# Editing a minibinder against an HTH HARE-type domain-containing protein

The binder covers a mostly helical surface on its target, an HTH HARE-type domain-containing protein. Near the start of the target chain, a helix presents leucine, isoleucine and methionine beside a lysine. Further along lies a more polar stretch of threonine, serine, arginine and histidine, flanked by loops.

Target sequence: MYSATITLLNAKENIMSHKGYTYLDLIEEVLREEKCEMTIPEIWEYALKMRLDKKLISVGKTPENTLNASIRRHIASASHVRFKQTSKKPAKYYLND

The starting design is a helical minibinder of 85 residues: DEDLEDKINKVGDKIFKKLQKLEEIKELVDLFFESIDGGANEKYAIQFAEIMKKEFAEKDPELKKLFDRLIELLKKRLEERKKQQ

This is the structural model for those sequences.
Amino acid sequence: MYSATITLLNAKENIMSHKGYTYLDLIEEVLREEKCEMTIPEIWEYALKMRLDKKLISVGKTPENTLNASIRRHIASASHVRFKQTSKKPAKYYLND
Amino acid sequence: DEDLEDKINKVGDKIFKKLQKLEEIKELVDLFFESIDGGANEKYAIQFAEIMKKEFAEKDPELKKLFDRLIELLKKRLEERKKQQ
């Protein structure tokens, strides 16, 4: 088991106590409201209807690329994943209870 | 003329691939990339990136360059937000 340094633990605590609204939070909010599996374009479309894009610190020229990168990286890395991929053609996602 | 968010995502993916080889820090890696997306805490995300660089890239020159690039991009994103306020 990897031991974190005191400095690293302090950085984790600072992030957790000051964490803002993320793209993953936006995805979760859309899926909880719509209650169905969705593609990344659908998630972004509904986020715009819900004005959730206004809660993000910045929105680049290609927000769907950022959504895709964020959710795929999260699913690949986390031991406690928030989402699951439910289909492949097209790729759809839903909450991971 | 690549978007700043796309540049951050590209360099982030390269860092992710190198860190993903370390099975025991998966939760830390997830928190780190969430912090980059968390915006409102940008100065803390930059601090976190500096510490991650020191902890994991000291003996890996390629990873060190990737972290340096990411930190540069995050600082640019922070400055752009300040101008929009």
């Amino acid at each position: 088991m990897y031991s974190a340094t005191i400095t690293l633990l302090n950085a984790k605590e600072n992030i957790m106590s000051h964490k803002g609204y993320t793209y993953l939070d936006l995805i979760e909010e859309v899926l909880r409201e719509e209650k169905c599996e969705m593609t990344i374009p659908e998630i972004w479309e509904y986020a715009l209807k819900m004005r959730l894009d206004k809660k993000l610190i910045s929105v680049g020229k290609t927000p769907e690329n950022t959504l895709n990168a964020s959710i795929r990286r999260h699913i690949a890395s986390a031991s406690h994943v928030r989402f699951k991929q439910t289909s492949k053609k097209p790729a759809k996602y839903y909450l991971n209870d | 003329d690549e978007d700043l968010e796309d540049k951050i995502n590209k360099v982030g993916d390269k860092i992710f691939k190198k860190l993903q080889k370390l099975e025991e820090i998966k939760e830390l890696v997830d928190l780190f990339f969430e912090s980059i997306d968390g915006g409102a805490n940008e100065k803390y995300a930059i601090q976190f990136a500096e510490i991650m660089k020191k902890e994991f890239a000291e003996k890996d020159p390629e990873l060190k360059k990737l972290f340096d690039r990411l930190i540069e991009l995050l600082k640019k994103r922070l400055e752009e937000r300040k101008k929009q306020q």

All structures and outcomes here come from computed predictions of the interface, not from measurements. Each mutant is made from, and compared with, the best design so far, called the parent. Edits always refer to the binder.

## D3S + E27D

What follows from shortening Asp3 to serine in the opening loop and Glu27 to aspartate in helix 2?

The mutant comes out far ahead in the prediction and becomes the parent. Asp3 lies against target Gly60 and Lys61, hydrogen bonding to the latter's backbone, whereas Ser3 bonds to target Thr62. Asp27 keeps the hydrogen bond to target Ser79 and also engages its backbone. Shorter side chains may place their polar groups better against these target loops, although neither edit is tested alone.

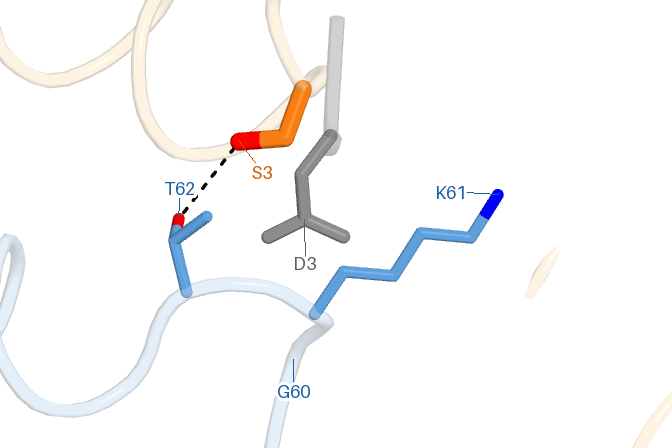
D3S beside target Gly60, Lys61 and Thr62, with the old side chain gray, the new one orange and target residues blue. Throughout, dashed lines are the polar contacts of just the one model drawn; the text counts only contacts that most of the models share.

## F16H + V29L + E55V

How does the design fare with histidine in helix 1, leucine in helix 2 and valine in helix 3?

It ranks worse, so the parent stays. Phe16 rests on target Arg73, Ala76 and Ser77; histidine gives up the alanine but hydrogen bonds to the serine and the arginine's backbone. Leu29 only grazes target Ser77, and Val55 adds target Ala4 to the existing Leu8 contact. These contacts offer no clear explanation for the decline.

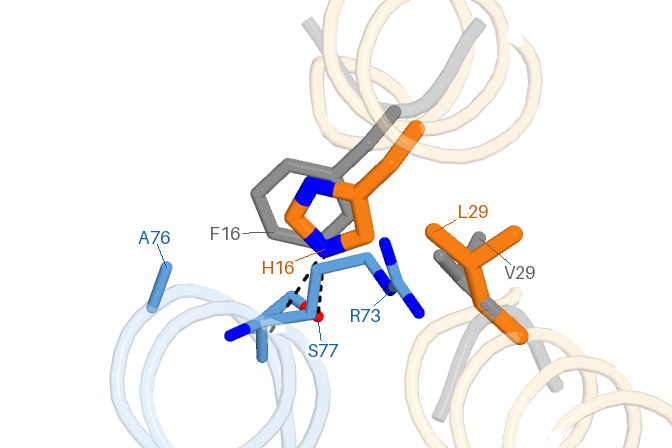
F16H and V29L with target Arg73, Ala76 and Ser77.

## E5A + E34K + S35Q

What if helix 1 loses an acid, while helix 2 takes a charge reversal and a longer polar side chain?

The combination is predicted to be highly damaging and is dropped. The mutant cannot be placed reliably on the target, so its contacts are unknown. In the parent, Glu34 forms salt bridges with target Lys19 and Arg82. Lysine could repel those residues, though the changes beside target Gly60 (Glu5) and Ile15 (Ser35) may contribute.

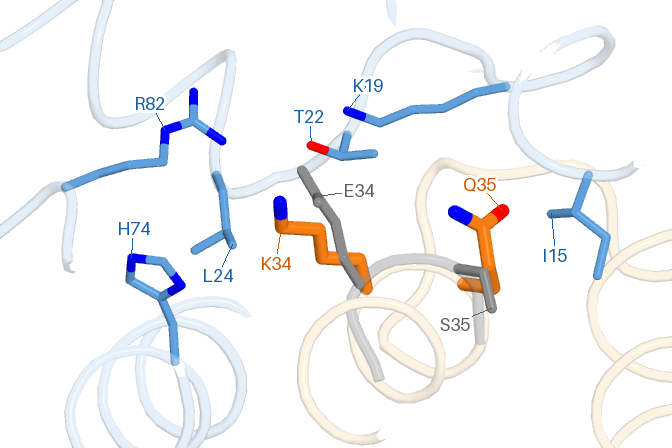
E34K and S35Q near target Ile15, Lys19, Thr22, Leu24 and Arg82.

## S3D + I25G + D27E

What happens when Asp3 and Glu27 return and loop residue Ile25 becomes glycine?

This mutant falls far behind the parent in the prediction. Asp3 trades target Thr62 for Lys61, and Glu27 leaves target Ser79 for a salt bridge with Lys12. That supports the value of the serine and aspartate pair. Position 25 has no lasting target contact either way, but glycine could also loosen its loop.

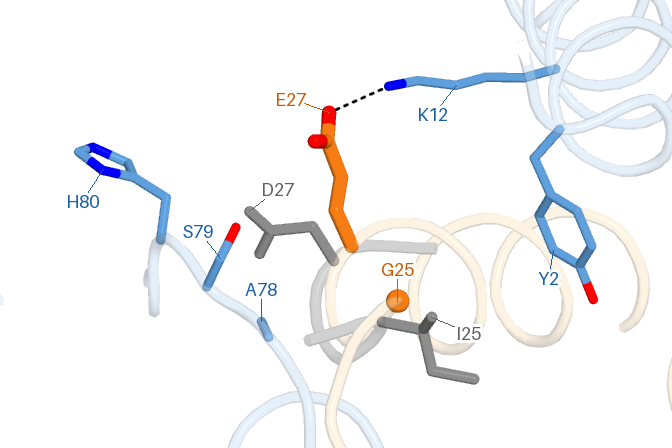
D27E and I25G with target Tyr2, Lys12 and Ser79.

## F16L + F33W + N41Q

What comes of shrinking Phe16, enlarging Phe33 in helix 2 and lengthening loop residue Asn41?

These edits are expected to hurt badly and are not kept. Leu16 still touches target Arg73 but loses Ala76 and Ser77. Trp33 finds no partner beyond the same arginine, and Gln41 loses faint contacts with target His18 and Ile57. Thinner coverage around target Ser77 is one possible cause.

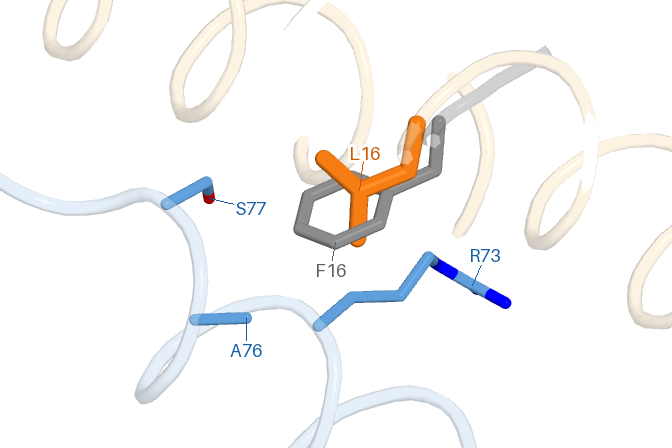
F16L with target Arg73, Ala76 and Ser77.

## E24Y + D30Y + Q47N

How do tyrosines replacing acids in a loop and helix 2 combine with a shorter amide in helix 3?

The mutant ranks far worse than the parent. Tyr30 retains a hydrogen bond to target His74 and adds contact with Ser77, while position 24 remains unengaged. Asn47 loses the bond that glutamine makes to target Asn14, and binder Glu34 separates from target Thr22 and Leu24. The bulky ring may disturb how helix 2 sits.

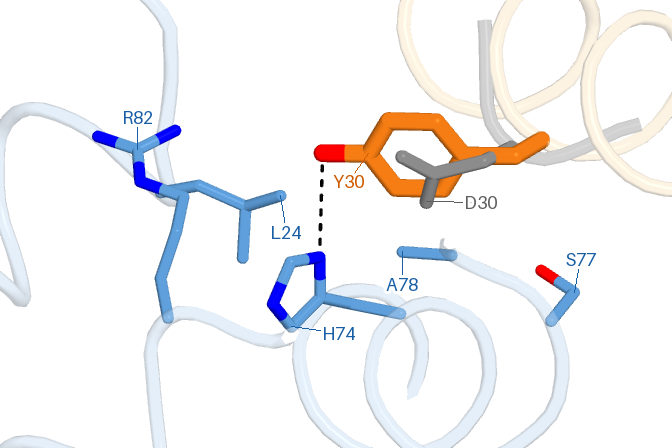
D30Y among target Leu24, His74, Ser77 and Ala78.

## D27L + L31M + D37W

What if helix 2 exchanges Asp27 and Asp37 for hydrophobic residues, and Leu31 for methionine?

The set is predicted to be strongly deleterious, leaving the parent in place. Leu27 cannot make aspartate's hydrogen bonds to target Ser79. Trp37 lies against target Tyr23 and Thr66 but forfeits the Ser70 hydrogen bond and Arg73 salt bridge. Met31 loses target Ile15 and Lys19. Added hydrophobic surface seems a poor substitute for matched polar groups here.

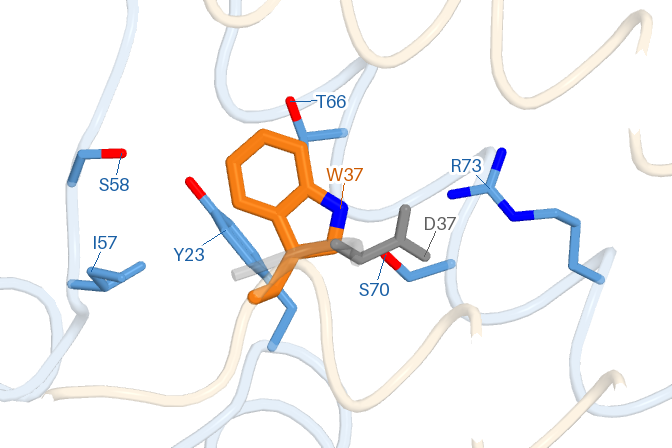
D37W with target Tyr23, Thr66, Ser70 and Arg73.

## E5L + F16D + F48D

What is the effect of leucine at position 5, with aspartates replacing phenylalanines in helices 1 and 3?

The mutant ranks far worse and is discarded. No dependable complex emerges, so only the parent offers clues. There, Phe48 covers target Ala11, Lys12 and Ile15, and Phe16 covers target Arg73, Ala76 and Ser77. Aspartates probably remove this packing while adding charges that are costly to shield from water.

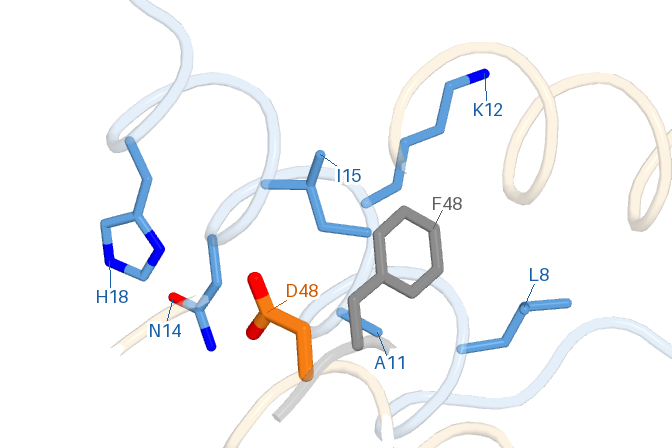
F48D facing target Leu8, Ala11, Lys12 and Ile15.

## F16H + Y44Q

How does His16 fare when paired with glutamine in place of Tyr44 in helix 3?

The pair comes out behind in the prediction and is not retained. His16 again hydrogen bonds to target Ser77 and the Arg73 backbone. Tyr44 leans on target His18, whereas glutamine only brushes it and nearby Asn14 and Ile15. Lost ring packing may be the cost, but the edits are not separated.

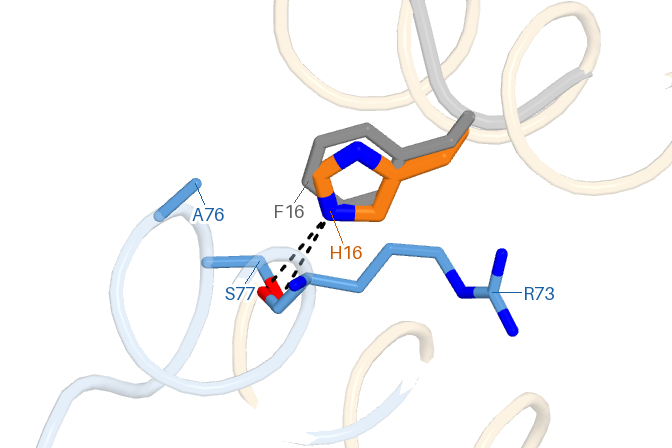
F16H beside target Arg73, Ala76 and Ser77.

## N9E + F33M + M52Y

What results from an acid in helix 1, methionine in helix 2 and tyrosine in helix 3?

Together they are expected to hurt greatly, and the parent stands. Asn9 touches target Ala69, while Glu9 hydrogen bonds to target Thr66 instead. Nearby, binder Ser3 and Asp6 lose their bonds to target Thr62 and Asn65, respectively, suggesting that the start of the binder shifts. Met33 still meets target Arg73, and Tyr52 sits more fully on target Leu8.

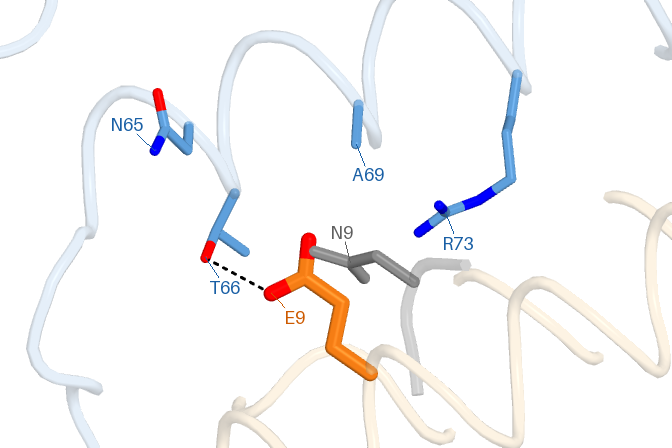
N9E with target Asn65, Thr66, Ala69 and Arg73.

## N9E + D30S + F33Y

And what if Glu9 comes with serine and tyrosine in helix 2?

This mutant also ranks far worse than the parent. Glu9 again bonds to target Thr66, and the same bonds from binder Ser3 and Asp6 disappear. The repetition casts suspicion on N9E without isolating it, since Ser30 also loses aspartate's hydrogen bond to target His74. Tyr33 stays against target Arg73.

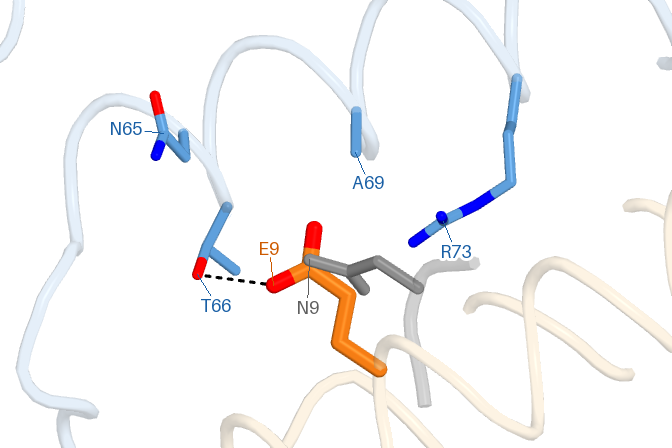
N9E opposite target Asn65, Thr66, Ala69 and Arg73.

## F16L + F33Y + D37L

How does Tyr33 combine with leucines at positions 16 and 37?

The prediction puts the mutant far behind, and it is set aside. Leu16 keeps target Ser77 but loses Arg73 and Ala76, while Tyr33 preserves its arginine contact. Leu37 bonds to target Ser70 through its own backbone but cannot form the Arg73 salt bridge. As with Trp37, removing the charge is a plausible part of the penalty.

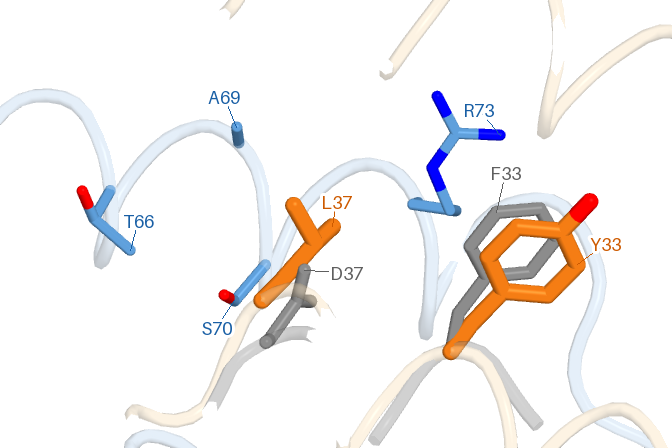
D37L and F33Y with target Thr66, Ala69, Ser70 and Arg73.

## E34Q + A40V + E55V

What happens when Glu34 becomes an amide and valines enter the loop after helix 2 and position 55?

The edits are predicted to be advantageous, and this mutant becomes the parent. Gln34 gives up the salt bridges and the bond to target Thr22, but hydrogen bonds to target Lys19, stays on Leu24 and removes a negative charge near Asp25. Val40 settles against target Ile15, His18 and Lys19, where alanine makes only glancing contact. Val55 keeps target Leu8. Fuller packing and reduced repulsion may both contribute.

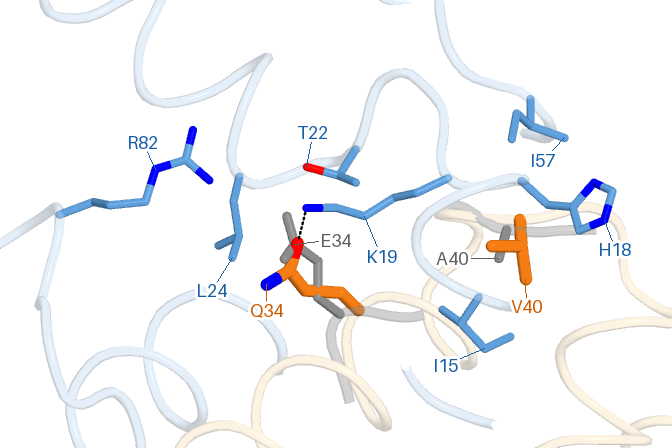
E34Q and A40V among target Ile15, His18, Lys19, Leu24 and Arg82.

## E5D + F16H + S35A

How does His16 fare in this parent, alongside smaller residues at positions 5 and 35?

The mutant ranks better, and all three edits carry forward. His16 rests on target Arg73 and hydrogen bonds to Ser77, leaving Ala76. Asp5 only skims the target's Gly60 region, Ala35 touches target Ile15 as lightly as serine does, and binder Asn9 regains target Ala69. Since earlier His16 mutants rank worse, the accompanying edits or the new background probably make the difference.

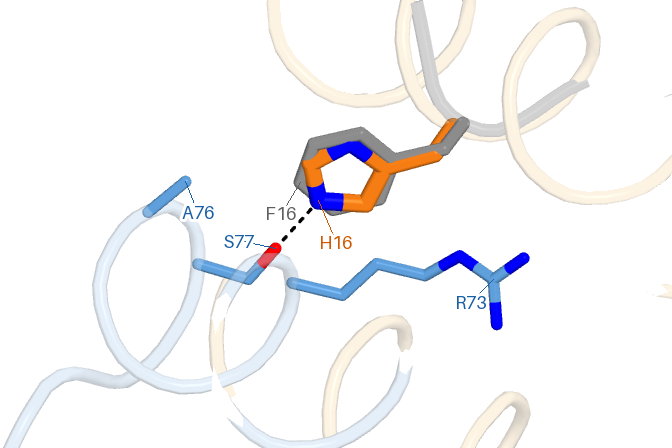
F16H against target Arg73, Ala76 and Ser77.

## N9S + V55L

What does a smaller side chain at position 9 do alongside a larger one at 55?

The pair is predicted to be about neutral, so the parent is kept. Ser9 loses target Ala69 but preserves the backbone hydrogen bond to target Arg73. Leu55 reaches target Ala4 as well as Leu8, while binder Phe56 loses that leucine. Gains and losses may roughly cancel.

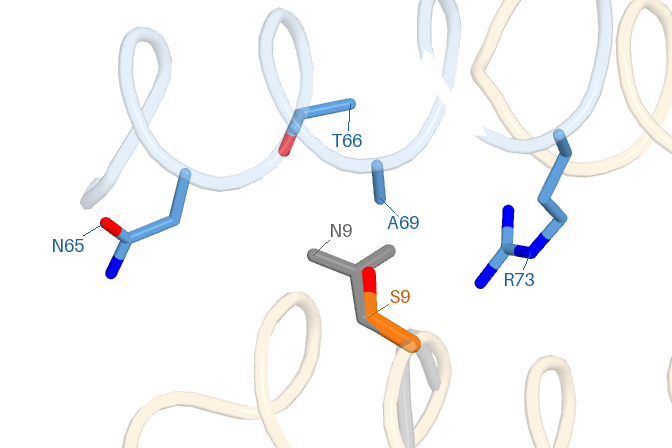
N9S near target Asn65, Thr66, Ala69 and Arg73.

## F33P + F56L

What if phenylalanines give way to proline in helix 2 and leucine in helix 3?

The change is predicted to be very damaging and is dropped. Pro33 still touches target Arg73, but Leu56 scarcely reaches target Leu8. Binder Lys26 loses target Ser77, and binder Asp27 moves from target Ser79 to Lys12. Proline lacks the backbone NH that a helix uses, so distortion of helix 2 could explain these shifts.

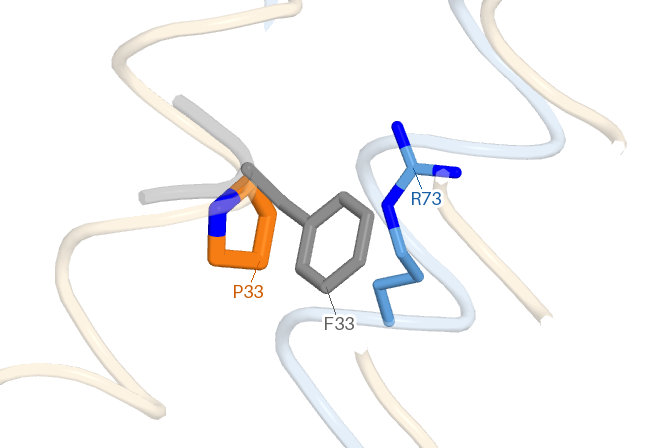
F33P beside target Arg73.

## D6G + D13N + D30N

How does the design respond when aspartates in helices 1 and 2 lose their charge?

It ranks worse, and the parent remains. Gly6 loses the hydrogen bonds to target Thr62 and Asn65. Asn13 turns a salt bridge with target Arg73 into a hydrogen bond, and Asn30 still bonds to target His74 but no longer packs against it or Ala78. The amides seem to preserve only part of the acids' role, and glycine may also weaken helix 1.

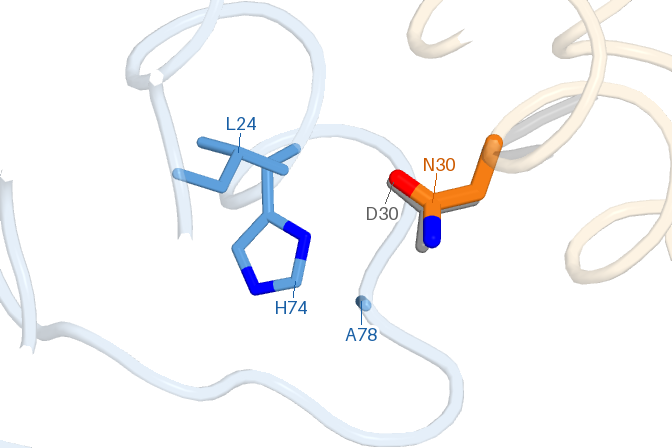
D30N with target Leu24, His74 and Ala78.

## D3S + E5D + F16H + E27D + E34Q + S35A + A40V + E55V

The best design overall carries these edits, ranks far better than the start and has a confidently predicted interface.

Final sequence: DESLDDKINKVGDKIHKKLQKLEEIKDLVDLFFQAIDGGVNEKYAIQFAEIMKKVFAEKDPELKKLFDRLIELLKKRLEERKKQQ

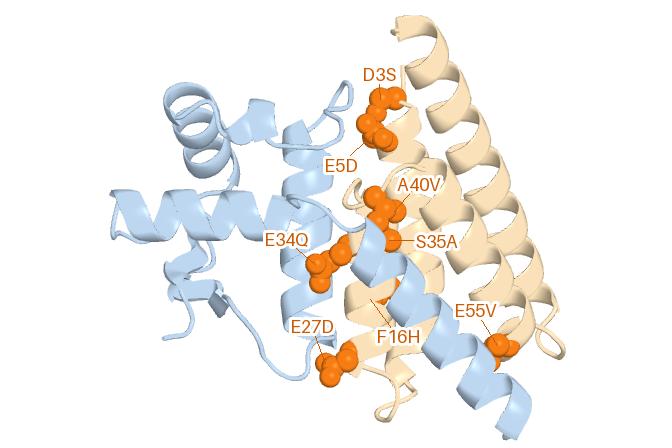
The whole final complex, with the target pale blue, the binder pale orange and side chains that differ from the start as orange spheres.

Because edits come in groups, preferences at single positions are inferences. Along the target's polar stretch, the predictions favor short hydrogen-bonding side chains: binder Ser3 and Asp6 for target Thr62 and Asn65, binder Asp27 for target Ser79, and binder Asp30 for target His74. Around target Arg73, they favor acids at binder positions 13 and 37, phenylalanine at 33, and a ring at 16, either phenylalanine or, in a suitable background, histidine. Position 9 appears to accept asparagine or serine.

From target Leu8 to Lys19, the predictions favor hydrophobic packing, supplied by binder Leu28, Leu31, Val40, Tyr44, Phe48, Ile51 and Phe56, with valine or leucine at 55. Neutral glutamine appears to suit position 34, which faces mixed charges.

The changes to avoid, judging by the lower-ranked mutants, are lysine at 34, glutamate at 9 or 27, hydrophobic or bulky replacements for the interface aspartates, acids in place of packed rings, and proline or glycine within the contacting helices.